# Designing a minibinder against a plant pentacotripeptide-repeat region

The target was the pentacotripeptide-repeat region of a PRORP domain-containing protein from the fabids, possibly a single domain of a larger protein. The binding site was a mostly helical surface near its N-terminus.

Target sequence: MVEASEMVSQFNRFKETGIKLDEACYNIVMNALCKLGEMDGAVALLIEMKGRRTIPDIVSYTTLIHGYCLEGKLNDALSLFHEMKMNGRKPDVVTYNVLVGGFSRNGVVQYNHLRLMYRG

The starting binder, 63 residues long, faced this site with its first and third helices and an N-terminal loop.

Starting sequence: SSNDWGNVDPDVVERFKELLRKITSGEMTVAQARAKLEEMQAESPDNTGLHSFMFRILDVLAQ

The two are predicted to dock like this:
């Protein structure tokens, strides 16, 4: 909580430097926030990217999907997975491996969830 | 904190962004990025806010 709050504060200061931010800048901070267990903050950055000219990419979505999976929030991970596809970002092998790992870790019946992931 | 961000050098910021891109792409490991950041800190010691931010990111990613 305190570490994540400081990370966000520092990122806000970095944004105030006036330098053009790209997806790599957002993605690495999102990754750090996920590792700190602060998914609300990480998702807020995805929303901020959409509100700017910085389009979320495959890394943006896969980072958050992985974070949700690690917290056992599988429905939220699936929602991001579907959003990723609706915005024209085709999931890759890393995305699927992250979801499979999340479902396996949380004791969910794997073949049903794999079927849902691959039917699209 | 906030007090060391007042005179940020744009060239230093661009170097940090390049470092972040290399980490994100997998071109550079976190350990390699840390070594590079230490060099950058020695070359431009008056950007303490940026250095603190970058080191914090690297420390978290290394966990």
């Amino acid at each position: 909580m305190v570490e994540a709050s400081e990370m966000v504060s520092q990122f806000n200061r970095f944004k105030e430097t006036g330098i053009k931010l790209d997806e790599a800048c957002y993605n690495i901070v999102m990754n750090a926030l996920c590792k700190l267990g602060e998914m609300d903050g990480a998702v807020a950055l995805l929303i901020e990217m959409k509100g700017r000219r910085t389009i979320p990419d495959i890394v943006s979505y896969t980072t958050l999907i992985h974070g949700y999976c690690l917290e056992g929030k599988l429905n939220d991970a699936l929602s991001l997975f579907h959003e990723m596809k609706m915005n024209g970002r085709k999931p890759d092998v890393v995305t699927y491996n992250v979801l499979v790992g999340g479902f396996s870790r949380n004791g969910v019946v794997q073949y049903n969830h794999l079927r849902l992931m691959y039917r699209g | 904190s906030s007090n060391d961000w007042g005179n940020v050098d744009p060239d230093v910021v661009e170097r940090f962004k390049e470092l972040l891109r290399k980490i994100t792409s997998g071109e550079m490991t976190v350990a390699q990025a840390r070594a590079k950041l230490e060099e950058m800190q020695a070359e431009s010691p008056d950007n303490t806010g940026l250095h603190s931010f970058m080191f914090r990111i690297l420390d978290v990613l290394a966990q």

All structures and binding changes described here were predicted by computation, not observed. Each mutant was made from the best design so far and compared with it.

## 1. T48V

It would seem from the prediction that T48V left affinity much lower. Binder Thr48, in helix 3, had no steady target contact, yet the mutant could not be placed reliably on the target. The contacts did not explain this, and the change was dropped.

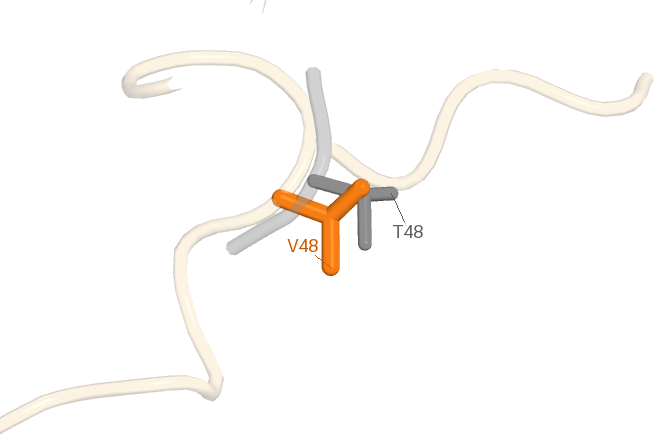
T48V has no target residue close enough to draw; close-ups show old side chains in gray, new ones in orange and target residues in blue. Throughout, dashed lines are the polar contacts of just the one model drawn; the text follows the consensus of the predictions, so the two can differ.

## 2. K17Q+F53W

The K17Q+F53W mutant was expected to bind less tightly than the best design so far. In binder helix 1, Gln17 kept the lysine's hydrogen bond to the backbone of target Lys20, but packed against Leu21 instead of Ile19 and Cys25. In helix 3, Trp53 kept the phenylalanine's contacts with target Gln10, Phe11, Phe14 and Val29 and hydrogen-bonded to the Met7 backbone.

However, binder Ser52 and Arg56 lost their hydrogen bonds to target Gln10. The larger ring may have disturbed them, although either change could have been responsible. Neither was kept.

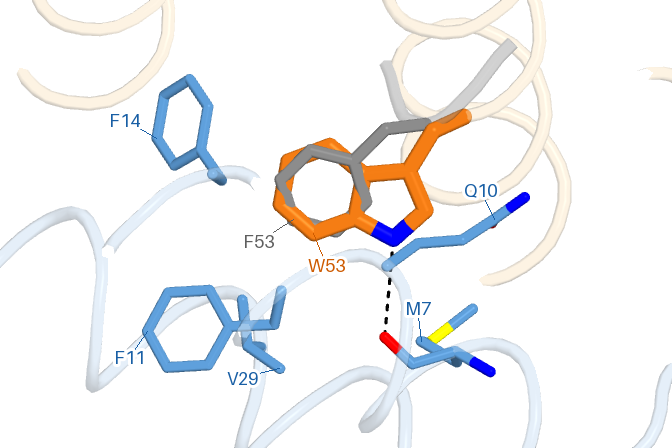
F53W is shown with target Met7, Gln10, Phe11, Phe14 and Val29.

## 3. Q63S

The prediction was that Q63S left binding about unchanged. The binder's terminal Gln63 only grazed target Lys35, whereas serine made a backbone hydrogen bond to it. Such a bond at a probably mobile chain end may be worth little. Gln63 stayed.

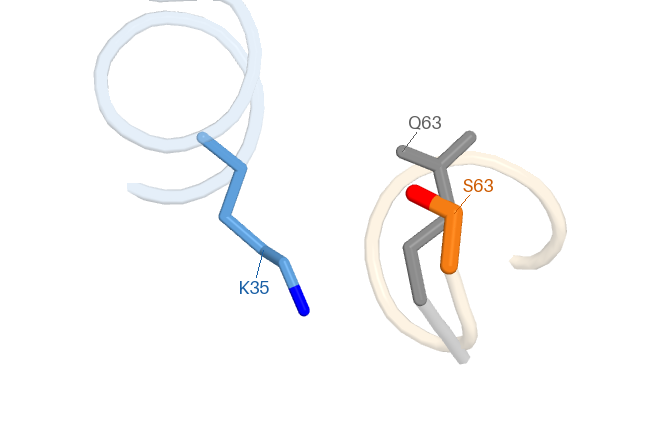
Q63S is shown with target Lys35.

## 4. W5D

When W5D was modeled, it appeared to impair binding severely. Trp5, in the binder's N-terminal loop, had lain against target Gln10, Arg13, Phe14 and Thr17. With aspartate, no dependable binding arrangement emerged, probably because a small, charged group could not replace the broad indole surface. The change was rejected.

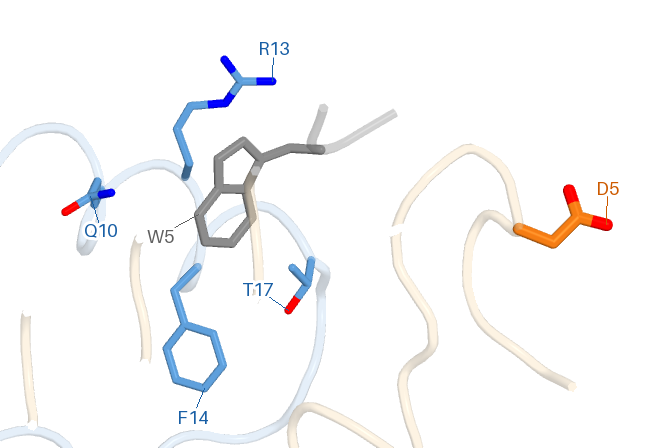
W5D, overlaid on the earlier design's pose, is shown with target Gln10, Arg13, Phe14 and Thr17.

## 5. T24D

Predicted binding after T24D was far weaker. Thr24, in binder helix 1, had only brushed target Ala24 and Ile28, and the mutant's position on the target was uncertain. A negative charge may have been costly beside these nonpolar side chains. Threonine was retained.

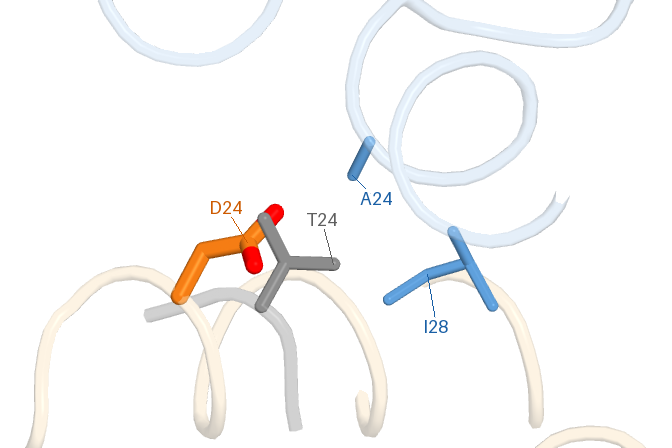
T24D is shown with target Ala24 and Ile28.

## 6. W5Q+I23V

Following W5Q+I23V, computed binding was greatly reduced, and no convincing complex formed. The changes removed the binder's tryptophan ring and shortened Ile23, which had packed from helix 1 against target Ile28. Given W5D, losing the ring might have sufficed, but the valine's effect could not be separated. Both were discarded.

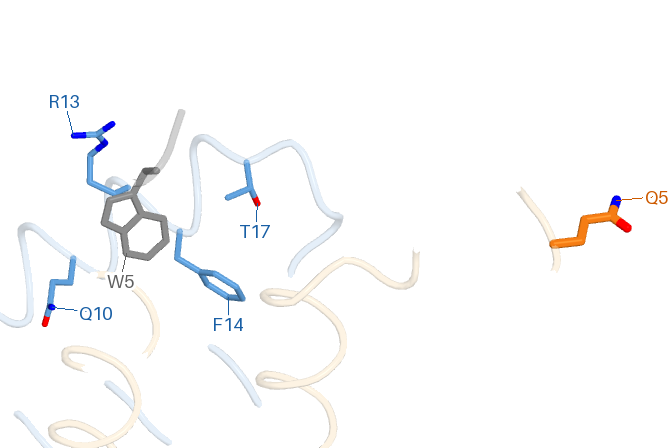
W5Q, overlaid on the earlier design's pose, is shown with target Gln10, Arg13, Phe14 and Thr17.

## 7. I57M

I57M seemed to leave predicted affinity much lower. Binder Ile57 had packed from helix 3 against target Met7 and Ile28, while the mutant had no reliable placement. Methionine is also hydrophobic, but its longer, flexible chain may have fitted less well than branched isoleucine. It was not adopted.

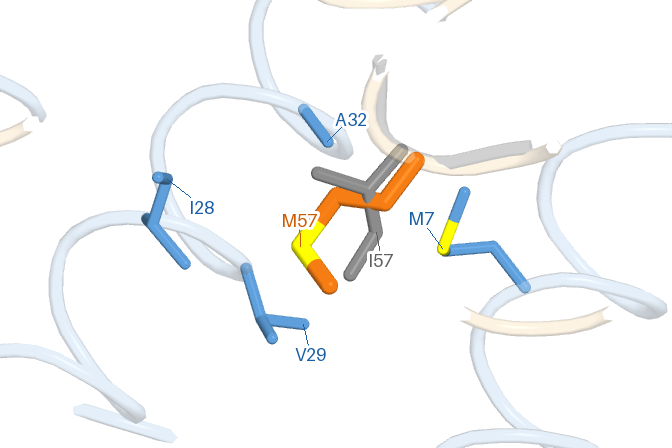
I57M is shown with target Met7, Ile28, Val29 and Ala32.

## 8. W5N

The W5N mutant was expected to bind far less tightly than the best design so far, and its binding mode was unresolved. Asparagine resembles aspartate but is neutral, so the lost ring, rather than added charge, was the likelier common cause at binder position 5. Trp5 stayed.

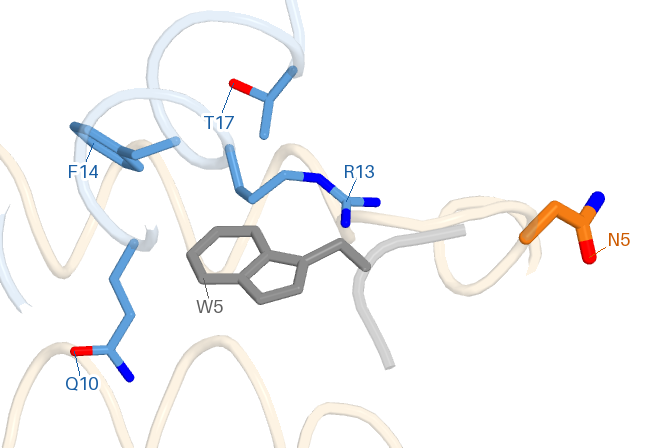
W5N, overlaid on the earlier design's pose, is shown with target Gln10, Arg13, Phe14 and Thr17.

## 9. R56N

The prediction was that R56N strengthened binding. Arg56, in binder helix 3, had packed against target Glu6, Met7 and Gln10. Asparagine packed against Val2 instead and preserved the hydrogen bond to Gln10. Meanwhile, binder Phe53 gained contact with target Met7, and binder Val60 with target Lys35. The shorter side chain may have let the helix settle more closely. This mutant became the best design so far.

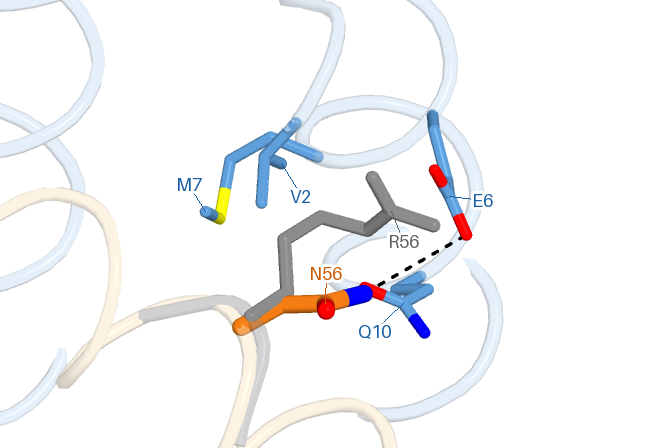
R56N is shown with target Val2, Glu6, Met7 and Gln10.

## 10. N3K+F53V

Once modeled, N3K+F53V appeared to impair binding greatly, leaving no trustworthy complex. Binder Asn3 lay in a loop without steady target contact, whereas Phe53 had touched target Met7, Gln10, Phe11, Phe14 and Val29. A gap left by the smaller valine was the more plausible cause, although the lysine was not tested alone. Neither change was kept.

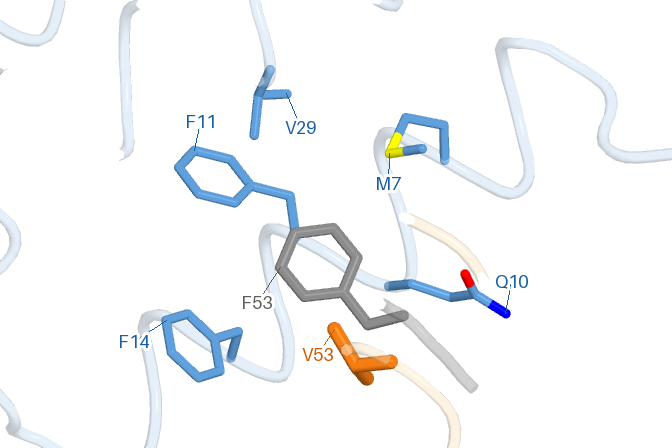
F53V is shown with target Met7, Gln10, Phe11, Phe14 and Val29.

## 11. K17H+I57V

Computed binding after K17H+I57V was weaker. Binder His17 touched target Asp22 but lost the lysine's packing against Ile19 and Cys25 and its hydrogen bond to the Lys20 backbone. Binder Val57 still reached target Met7 and Ile28, though with a smaller side chain. Either the histidine's shorter reach or looser packing by valine could have mattered. Both were dropped.

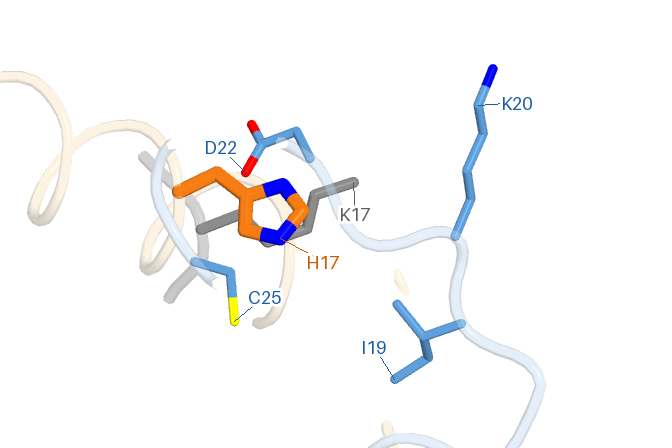
K17H is shown with target Ile19, Lys20, Asp22 and Cys25.

## 12. S2P+V13L

Following S2P+V13L, predicted binding was enhanced. In binder helix 1, Leu13 kept the valine's contacts with target Phe14 and Ile19 and also reached Thr17. Neither serine nor proline at binder position 2 touched the target steadily. Leucine may have filled the space better, and proline may have stiffened the loop, but neither effect was isolated. Both were carried forward.

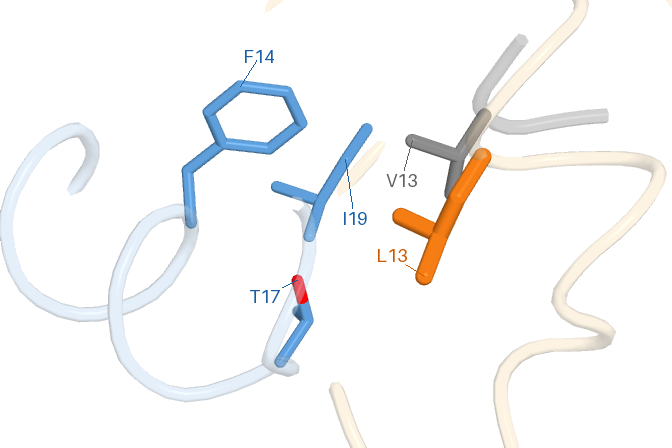
V13L is shown with target Phe14, Thr17 and Ile19.

## 13. I57M

On this updated binder, I57M seemed to leave predicted affinity lower. This time the complex could be interpreted. Met57 retained the contacts with target Met7 and Ile28 and reached Val29, while binder Leu61 gained contact with target Ala32. Binder Phe53, however, lost its contact with Val29, suggesting that methionine intruded on its neighbor's packing. Ile57 stayed.

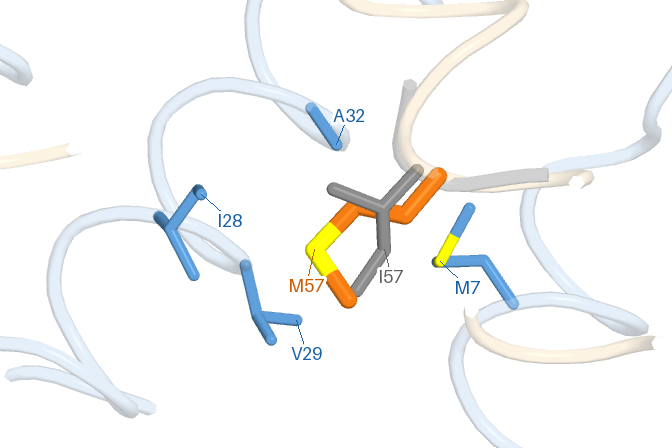
I57M is shown with target Met7, Ile28, Val29 and Ala32.

## 14. F53T

The F53T mutant was expected to bind far less tightly than the best design so far, and could not be positioned with confidence. Small, polar threonine presumably could not cover target Met7, Phe11 and Phe14 as the binder's ring had. This single change supported the interpretation of N3K+F53V, and it was rejected.

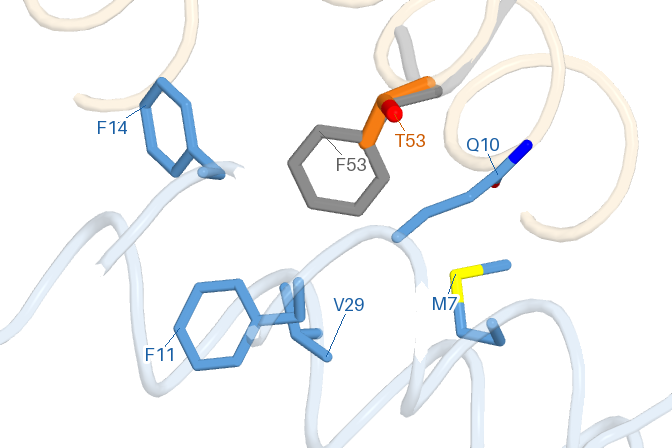
F53T is shown with target Met7, Gln10, Phe11, Phe14 and Val29.

## 15. N56D

The prediction was that N56D weakened binding greatly, with no credible complex remaining. Binder Asn56 had touched target Val2 and hydrogen-bonded to Gln10. Aspartate is similar in size but lacks the amide's hydrogen-bond donor, and its charge may have been repelled by nearby target Glu6. Asparagine was kept.

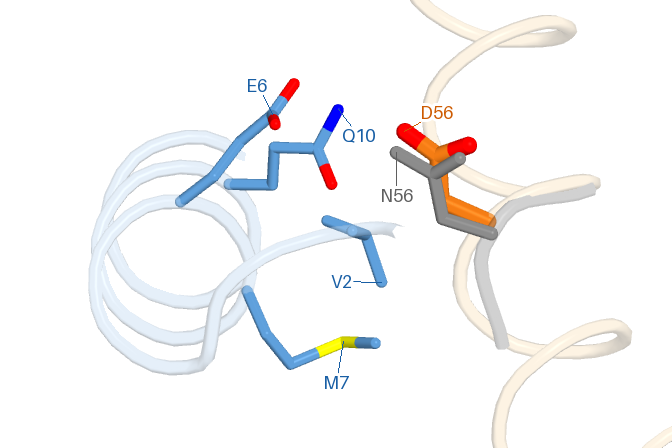
N56D, overlaid on the earlier design's pose, is shown with target Val2, Glu6, Met7 and Gln10.

## 16. N56R

The modeled reversion N56R appeared to impair binding greatly. Binder Arg56 regained its packing against target Glu6, Met7 and Gln10 and kept the Gln10 hydrogen bond, but lost contact with Val2. These contacts did not explain the size of the loss, although its direction agreed with the earlier R56N result. Asn56 remained.

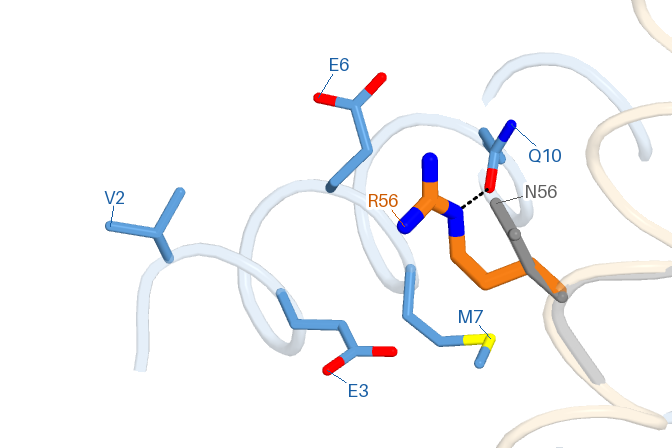
N56R is shown with target Val2, Glu3, Glu6, Met7 and Gln10.

## 17. T24N

Predicted binding after T24N was stronger. Binder Thr24 had made only glancing contact with target Ala24, Asn27, Ile28 and Val59. Asparagine packed against Ala24 and Ile28 and hydrogen-bonded to Asn27. The contrast with T24D, though made on an earlier binder, suggested that a neutral amide suited this spot where a charged carboxylate did not. The change was kept.

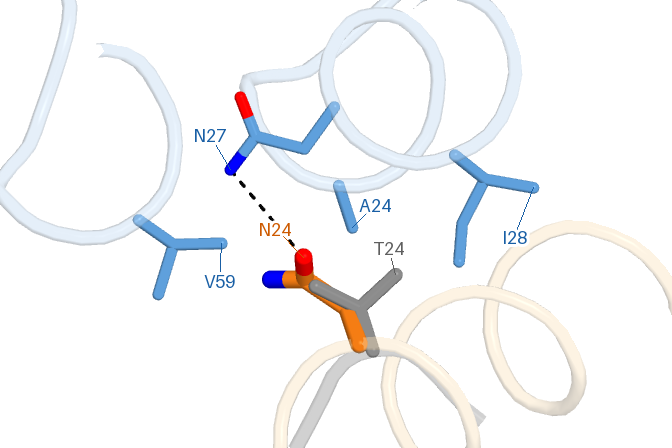
T24N is shown with target Ala24, Asn27, Ile28 and Val59.

## What the target wants from a binder

The best design overall carried S2P+V13L+T24N+R56N. It was predicted to bind far better than the starting binder, with a confidently modeled interface.

Final sequence: SPNDWGNVDPDVLERFKELLRKINSGEMTVAQARAKLEEMQAESPDNTGLHSFMFNILDVLAQ

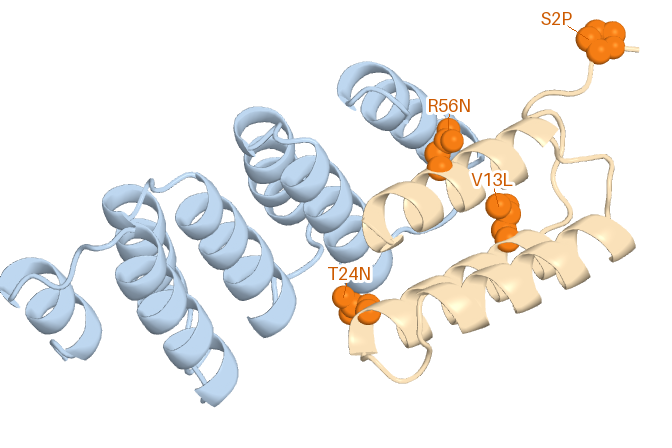
The final complex shows the target in pale blue, the binder in pale orange and side chains that differ from the start as orange spheres.

The predictions favored large aromatic side chains around target Phe14: binder Trp5, which also covered Gln10 and Arg13, and Phe53, which also covered Met7 and Phe11. They favored isoleucine at binder position 57, against target Met7, and neutral amides at positions 24 and 56, hydrogen-bonded to target Asn27 and Gln10. Binder Leu13, against target Phe14 and Ile19, and Lys17, bonded to the target Lys20 backbone, were supported only by paired changes.

The remaining interface included binder Leu20, Ile23, Leu50, Val60 and Leu61 in hydrophobic packing, a hydrogen bond from Ser52 to target Gln10, and a salt bridge from Arg21 to target Asp22. None of these was tested individually.

The predictions disfavored small or polar replacements at binder positions 5 and 53, aspartate at 24 or 56, arginine at 56, methionine at 57 and, for reasons the contacts did not reveal, valine at 48. Added contacts alone were no guarantee of better predicted binding, particularly when neighboring residues lost theirs.